# Reshaping a minibinder against a ZAD domain-containing protein

The surface this binder covered was an exposed β-strand, a neighboring helix and the loops around them, on a ZAD domain-containing protein from Polyneoptera. Nothing was tested at the bench: all structures and effects on binding were computed predictions.

Target sequence: MSSATSNPATVLSGEELRCFVCDIVVSGRYYTLATCRTQSTQVRLIEKLGQLVGERYMVVISEDDIICRGCANLMNTLDRLETEMCSVRNVVLRFLEKKYALEEGELLNNKTTISCPPPQMLHNTSIIPGTDLDQDVGAVERRHSVAYIRVA

The 90-residue starting minibinder: ENPYKKIYVAKVIYSIEGYNLYEIEIEIKKGGKKKIKKIYAFWKDDNKKYYYKVEVDSKKKLPKIKIIPKEEAKKYFKDILEIIDKLSKQ

Folding the sequences together gives this model.
Amino acid sequence: MSSATSNPATVLSGEELRCFVCDIVVSGRYYTLATCRTQSTQVRLIEKLGQLVGERYMVVISEDDIICRGCANLMNTLDRLETEMCSVRNVVLRFLEKKYALEEGELLNNKTTISCPPPQMLHNTSIIPGTDLDQDVGAVERRHSVAYIRVA
Amino acid sequence: ENPYKKIYVAKVIYSIEGYNLYEIEIEIKKGGKKKIKKIYAFWKDDNKKYYYKVEVDSKKKLPKIKIIPKEEAKKYFKDILEIIDKLSKQ
């Protein structure tokens, strides 16, 4: 985990620091959910959780939520195994495409997606200097205005 | 009277494959002092807008369950989502 926090329990009487995933009381190493990324693919942990539980669910966390070392290790293991499974599947599918004269990617694109998407979204930096995405004010601003509306 | 005024500033800080990661700041006023609490919500929706500031007068508390079905989640975020949807049509 890239944003690990090791903090002796700051538990006061009656307060417990509990893992978001397994709900055990944490007395040792833990990580802040909002800032953690997996080791293999560098995916935000909340994103990995959302993908794991499926599109019918919403994952809601606070800046204070944590995950214990054991569960963080499980999430990293899951991330690595998914990557390995994807790699092996793609090799086999590519062999089949070649052998049976199918178009490259025809079989690869015909099933569920396991690969993790790229994480970049807030600011597109053009690698080619003259090819800005329209620049300026950036891709980030589809110019959403902030509005103040009172709701009764 | 007893208005439970909450001010939300919601930002989409990351989008991937139809999922949006929302960073939601909740401003709570207490005796003239301002406190800000942040939550993060991640789910699949069709929202294309990235920034919102919303004031709601609601007695609703944030959900206790941190991984919840989307239909249930709408009960807790309805006011914010409805206002964002209305503003996105401007």
């Amino acid at each position: 985990m890239s944003s690990a926090t090791s903090n002796p329990a700051t538990v006061l009487s009656g307060e417990e620091l509990r893992c978001f995933v397994c709900d055990i009381v944490v007395s040792g190493r833990y990580y802040t959910l909002a800032t953690c990324r997996t080791q293999s693919t560098q995916v935000r942990l909340i994103e990995k959780l959302g993908q794991l539980v499926g599109e019918r669910y919403m994952v809601v966390i606070s800046e204070d939520d944590i995950i214990c070392r054991g569960c963080a290790n499980l999430m990293n293991t899951l991330d690595r195994l998914e990557t390995e499974m994807c790699s092996v599947r793609n090799v086999v599918l590519r062999f089949l495409e070649k052998k049976y004269a199918l178009e490259e990617g025809e079989l690869l694109n015909n099933k569920t997606t396991i690969s993790c998407p790229p994480p970049q979204m807030l600011h597109n930096t053009s690698i080619i200097p003259g090819t800005d995405l329209d620049q300026d004010v950036g891709a980030v601003e589809r110019r959403h205005s902030v509005a103040y509306i009172r709701v009764a | 009277e007893n208005p439970y005024k909450k001010i939300y500033v919601a930002k989409v800080i990351y989008s991937i494959e139809g999922y949006n990661l929302y960073e939601i700041e909740i401003e709570i006023k207490k005796g003239g002092k301002k406190k800000i609490k942040k939550i993060y919500a991640f789910w699949k929706d069709d929202n294309k807008k990235y920034y919102y500031k919303v004031e709601v007068d609601s007695k609703k508390k944030l959900p206790k369950i941190k991984i919840i079905p989307k239909e249930e989640a709408k009960k807790y975020f309805k006011d914010i989502l409805e206002i964002i949807d209305k503003l996105s049509k401007q």

The binder's third and fourth strands made backbone hydrogen bonds along target residues M58 to E63. Each mutant was built on the best design so far, called the template, and compared with it. Mutations always refer to the binder.

## The third strand and its surroundings

The first mutant combined K38→D, V54→I and E55→D. Binder K38 had shared a backbone hydrogen bond with target E63, binder V54 had no stable partner, and binder E55 had grazed target R150 and V151. Predicted association was strongly disfavored relative to the template. No reliable pose emerged. Aspartate may have repelled target E63, though its effect was not isolated.

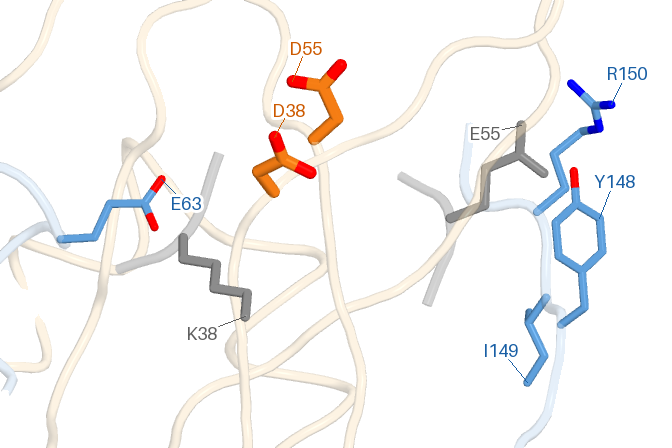
K38→D and E55→D laid onto the template's pose near target E63 and R150, with old side chains gray, new ones orange and target residues blue. In every panel, a dashed line is a polar contact in that particular model; the text goes by what most predictions agree on, which may be fewer bonds.

Next came Y40→D, V56→A and I83→L. Binder Y40 had rested against target A34, I61 and E63, and binder V56 and I83 against target V151. Modelled binding worsened sharply. The binder could not be placed with confidence, perhaps because a small, charged side chain had replaced a ring on a partly hydrophobic patch.

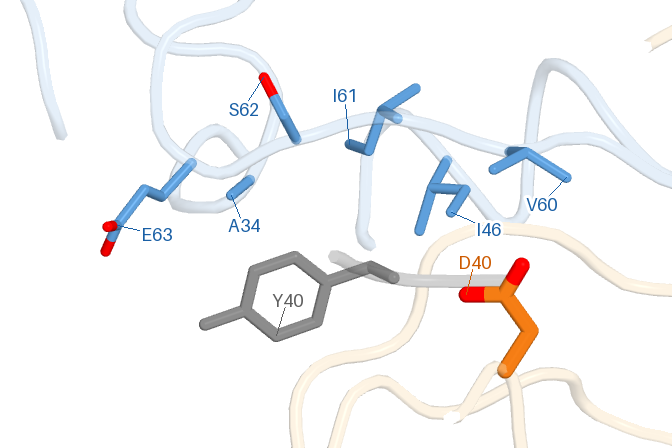
Y40→D laid onto the template's pose, with target A34, I61 and E63.

L21→F and K53→R changed a second-strand leucine that touched target I46 and a loop lysine that brushed target A147 and Y148. Predicted affinity was diminished versus the template. The pose became uncertain, and crowding by the larger phenylalanine was one possible cause.

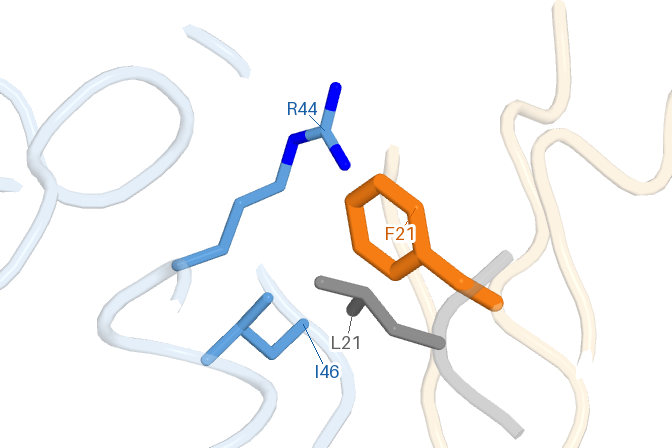
L21→F beside target R44 and I46.

## The binder's helix and first two strands

Another mutant carried E17→D, K70→L and I83→V. Binder E17 had lacked a steady contact. In the helix, binder K70 had lain against target R56 and Y57, and binder I83 against target V151. The computed call was that binding went up, and this became the template.

Binder L70 kept the backbone hydrogen bond to target R56 and now met target M58, a plausible hydrophobic match. Binder D17 and V83 only skimmed the target, while binder Y19 gained a hydrogen bond to the backbone of target E55. No single mutation could be credited.

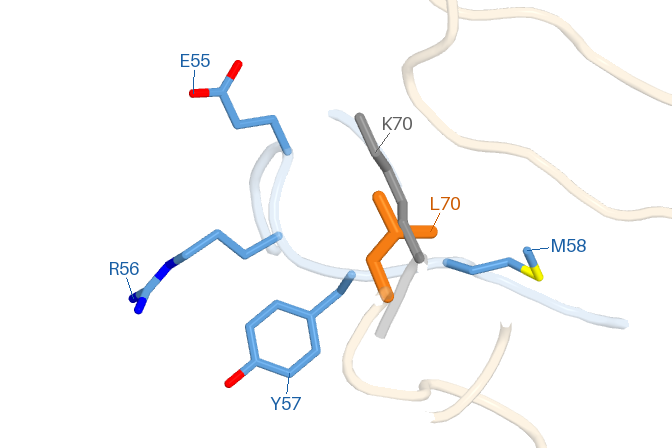
K70→L with target R56, Y57 and M58.

I13→W altered a first-strand residue with no lasting target contact. The predicted affinity it conferred trailed that of the template. No dependable pose was found, and the contacts did not explain the loss.

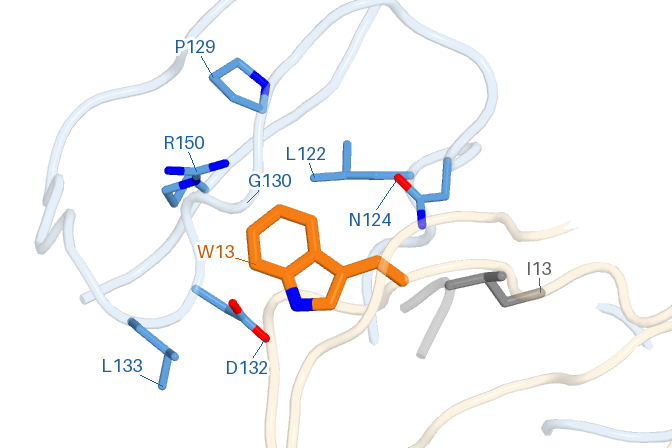
I13→W with target L122, P129, L133 and R150.

Y14→T and D17→K replaced a ring lying on target E47 and an aspartate that grazed target S115. By the prediction, this binder may well have bound about as before, and the template stayed. In a shifted pose, binder T14 hardly reached target R44 and E47, while binder K17 hydrogen-bonded to the backbone of target C116 and touched target P118. Gains and losses may have cancelled.

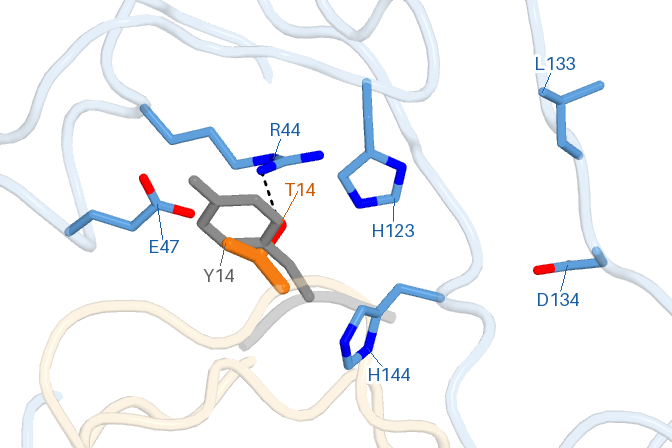
Y14→T near target R44 and E47.

I16→N, Y19→D and Y50→R came together. Binder I16 had brushed target Q51, binder Y19 had leaned on target E55 and bonded to its backbone, and binder Y50 had no steady partner. Computed association was heavily disfavored relative to the template. The pose was unresolved. Aspartate probably lacked tyrosine's reach, and would have brought negative charge toward target E55.

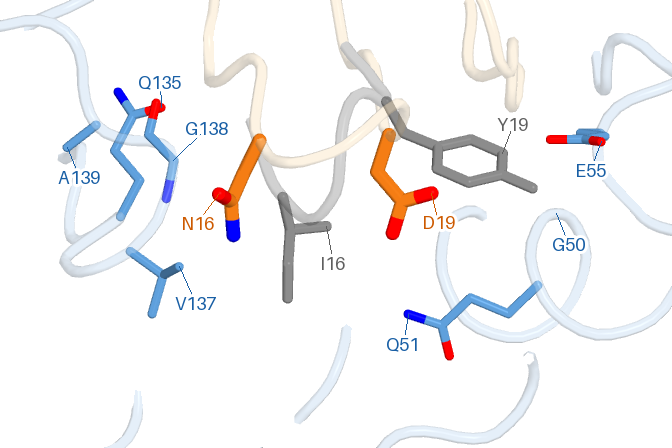
I16→N and Y19→D laid onto the template's pose, with target G50, Q51 and E55.

Y14→W, K44→E and Y51→V followed. Binder Y14 had touched target E47, binder K44 had formed a salt bridge with target E55, and binder Y51 had skimmed target V146. Predicted binding worsened greatly, with no trustworthy pose. Turning the salt bridge into a pair of like charges was a likely contributor, although the bulky tryptophan could also have mattered.

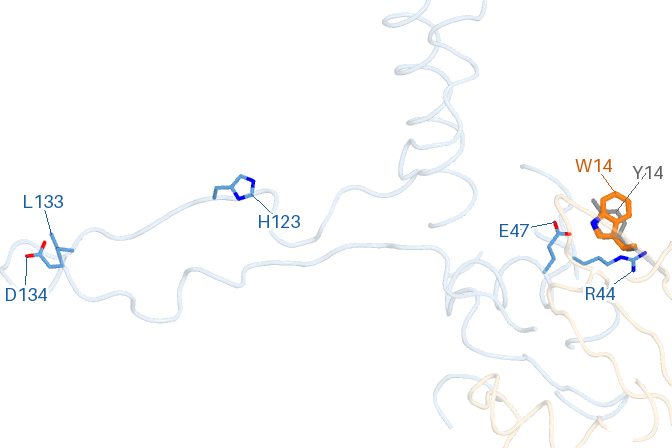
Y14→W near target R44, E47 and L133.

## Along the paired strands

K38→R and I67→L were conservative swaps. Binder K38 had contacted target E63, and binder I67 had nestled among target F20, V53 and Y57. Modelled affinity was diminished versus the template. The binder's placement was unclear. Leucine branches differently from isoleucine and might have fitted that hydrophobic cluster less well, but the arginine could not be excluded.

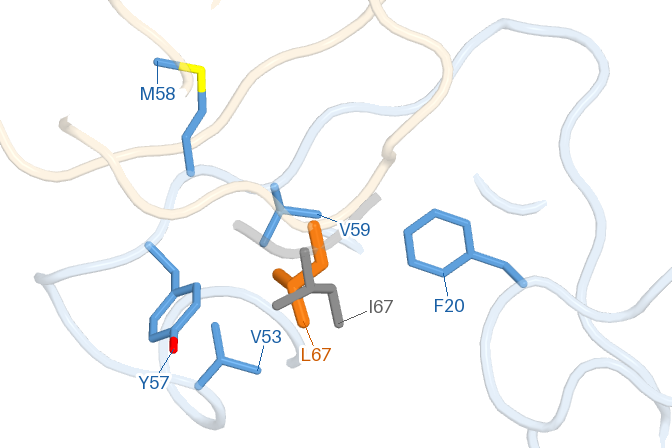
I67→L among target F20, V53 and Y57.

K66→Y changed a fourth-strand lysine that touched target F20, paired with the backbone of target V60 and made a salt bridge with target D65. The predicted call was that binding went down. No convincing pose remained. Neutral tyrosine cannot form that salt bridge, which may have been part of the cost.

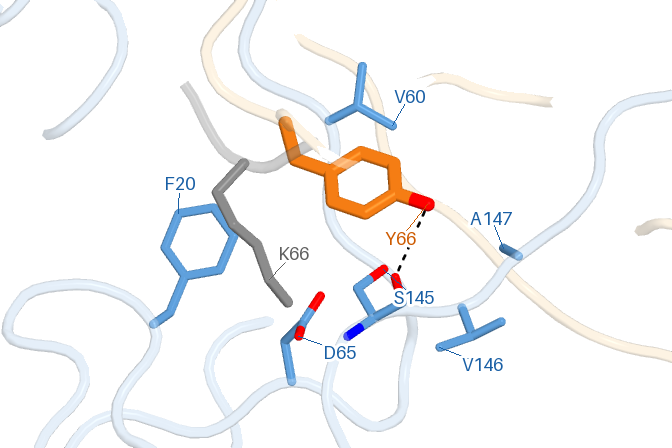
K66→Y with target F20, V60 and D65.

Y40→L, made alone, replaced the ring resting on target A34 and I61. The computed affinity fell short of the template's. Binder L40 kept both contacts and the backbone hydrogen bond to target I61, but the pose shifted. Hydrophobicity alone seemed insufficient, and the broad, flat ring probably covered this patch better.

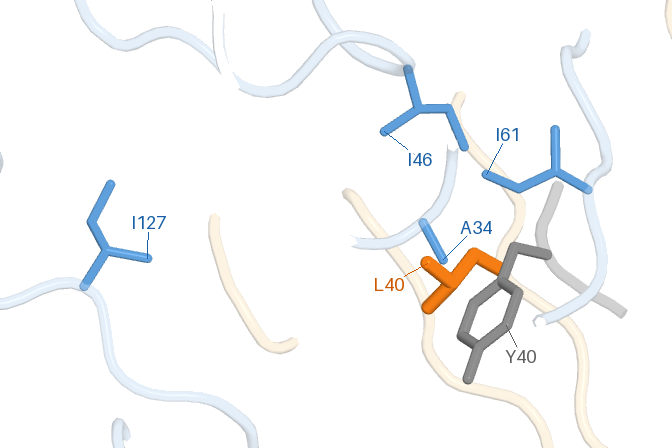
Y40→L with target A34, I46 and I61.

## The rim and the target's helix

In K37→G, K48→N and L87→E, neither lysine had held a steady contact, while the leucine had touched target I149. According to the model, this binder may well have bound less avidly. The pose moved, binder G37 grazed target E63, and binder N48 and E87 had no stable partners. The lost hydrophobic contact, or a strand loosened by glycine, could have been responsible.

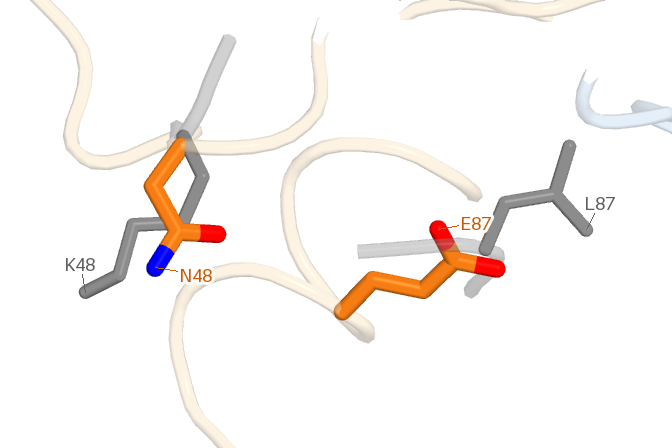
L87→E and K48→N, with the old binder laid onto the new pose and no target residue near enough to draw.

Y14→D and W43→F replaced rings that lay on target E47 and M58, respectively. Predicted association was favored over the template, and both mutations were carried forward.

In a shifted pose, binder D14 formed a salt bridge with target R44, despite sitting near the like charge of target E47. Binder F43 still touched target M58, and binder D17 gained a hydrogen bond to target Q51. The salt bridge was an appealing explanation, but the smaller ring may have helped too.

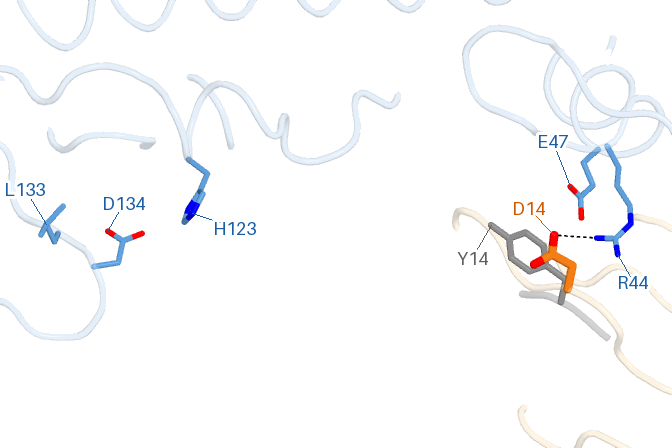
Y14→D with target R44 and E47.

## The middle of the interface

A41→L enlarged a third-strand residue that had scarcely reached target M58, V59 and V60. Modelled binding improved, and this mutant became the template. Binder L41 now pressed against target M58 and V60, and binder Y40 added a contact with target S62. Alternate residues in a strand point the same way, so target M58 and V60 offered a shared hydrophobic surface, which leucine probably covered better than alanine's lone methyl group.

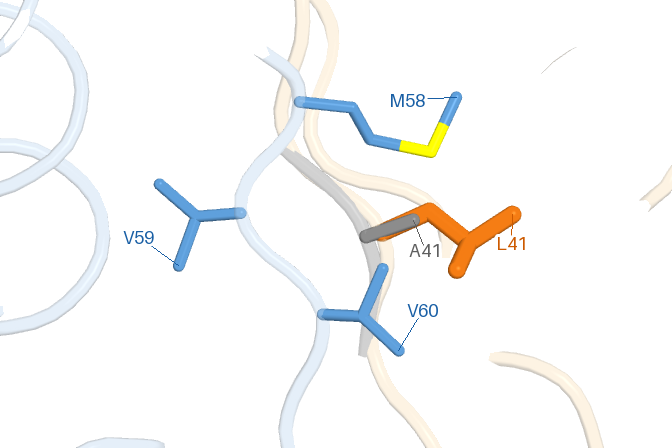
A41→L opposite target M58, V59 and V60.

Y40→I, F42→V and I65→L came next. Binder Y40 had spanned target A34 and I61 to E63, binder F42 had covered target I46, E47 and G50, and binder I65 had no regular partner. The expected affinity trailed that of the template.

Binder I40 and V42 kept their backbone hydrogen bonds but packed only against target I46, while binder L65 brushed target V60. The pose shifted, and the bonds to target R44 and Q51 disappeared. The smaller side chains probably could not fill the space the rings had occupied.

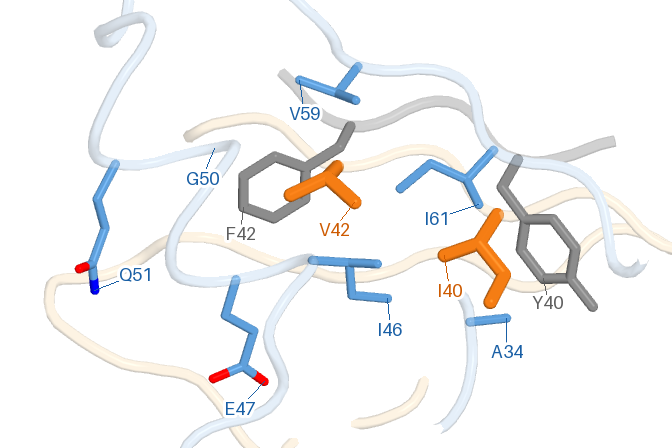
Y40→I and F42→V with target A34, I46, G50 and I61.

F42→M and K66→V changed the ring on the target's helix and a lysine whose steady contact was by then its backbone bond to target V60. Predicted association was strongly disfavored relative to the template. Both backbone bonds survived and binder V66 touched target F20, but binder M42 no longer reached target G50. Flexible methionine may have been a poor substitute for a rigid ring, though these modest contact changes did not fully explain so large a drop.

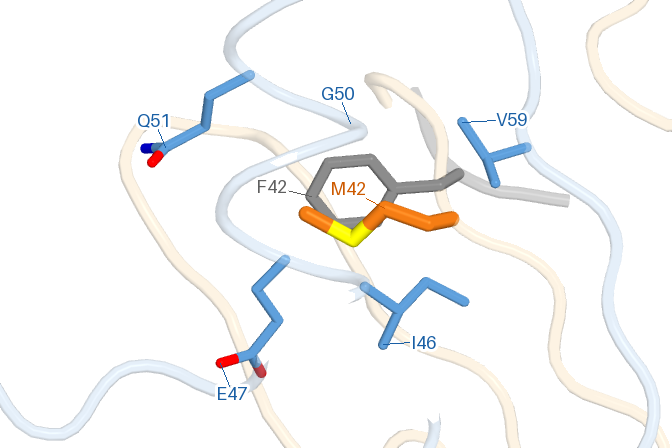
F42→M with target I46, E47 and G50.

## The whole interface

The best design overall was the A41→L mutant, which also carried Y14→D, E17→D, W43→F, K70→L and I83→V. It was predicted to bind far better than the start, with a confidently modelled interface.

Final sequence: ENPYKKIYVAKVIDSIDGYNLYEIEIEIKKGGKKKIKKIYLFFKDDNKKYYYKVEVDSKKKLPKIKIIPLEEAKKYFKDILEVIDKLSKQ

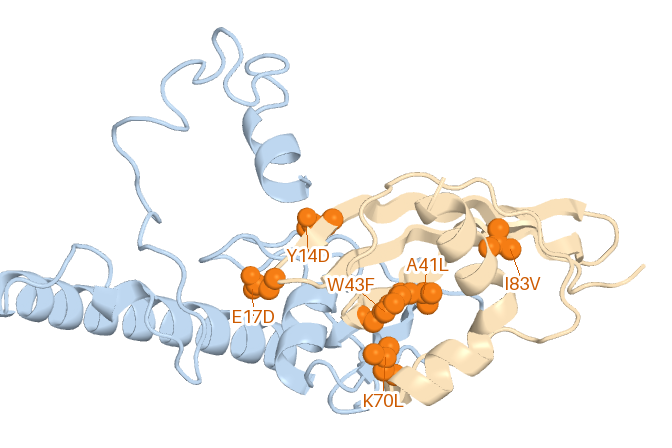
The final complex, with the target pale blue, the binder pale orange and side chains that differ from the start as orange spheres.

The predictions favored a binder that paired its backbone with the target's strand and covered the adjoining hydrophobic surface. That meant aromatic rings at binder positions 40 and 42, isoleucine at 67, and leucine at 41 against target M58 and V60, the only gain traced to a single mutation. Binder F43 and L70 also gathered around target M58, though each arrived with other changes.

Around that core, the favored designs matched charges, with binder D14 facing target R44 and binder K44 facing target E55. They also kept binder Y19 and K66. The predictions argued against shrinking the rings at binder positions 40 and 42, adding bulky aromatics at 13, 21 or 66, and placing acids at 19, 38, 40 or 44. Of these warnings, only those from I13→W, Y40→L and K66→Y rested on mutations made alone.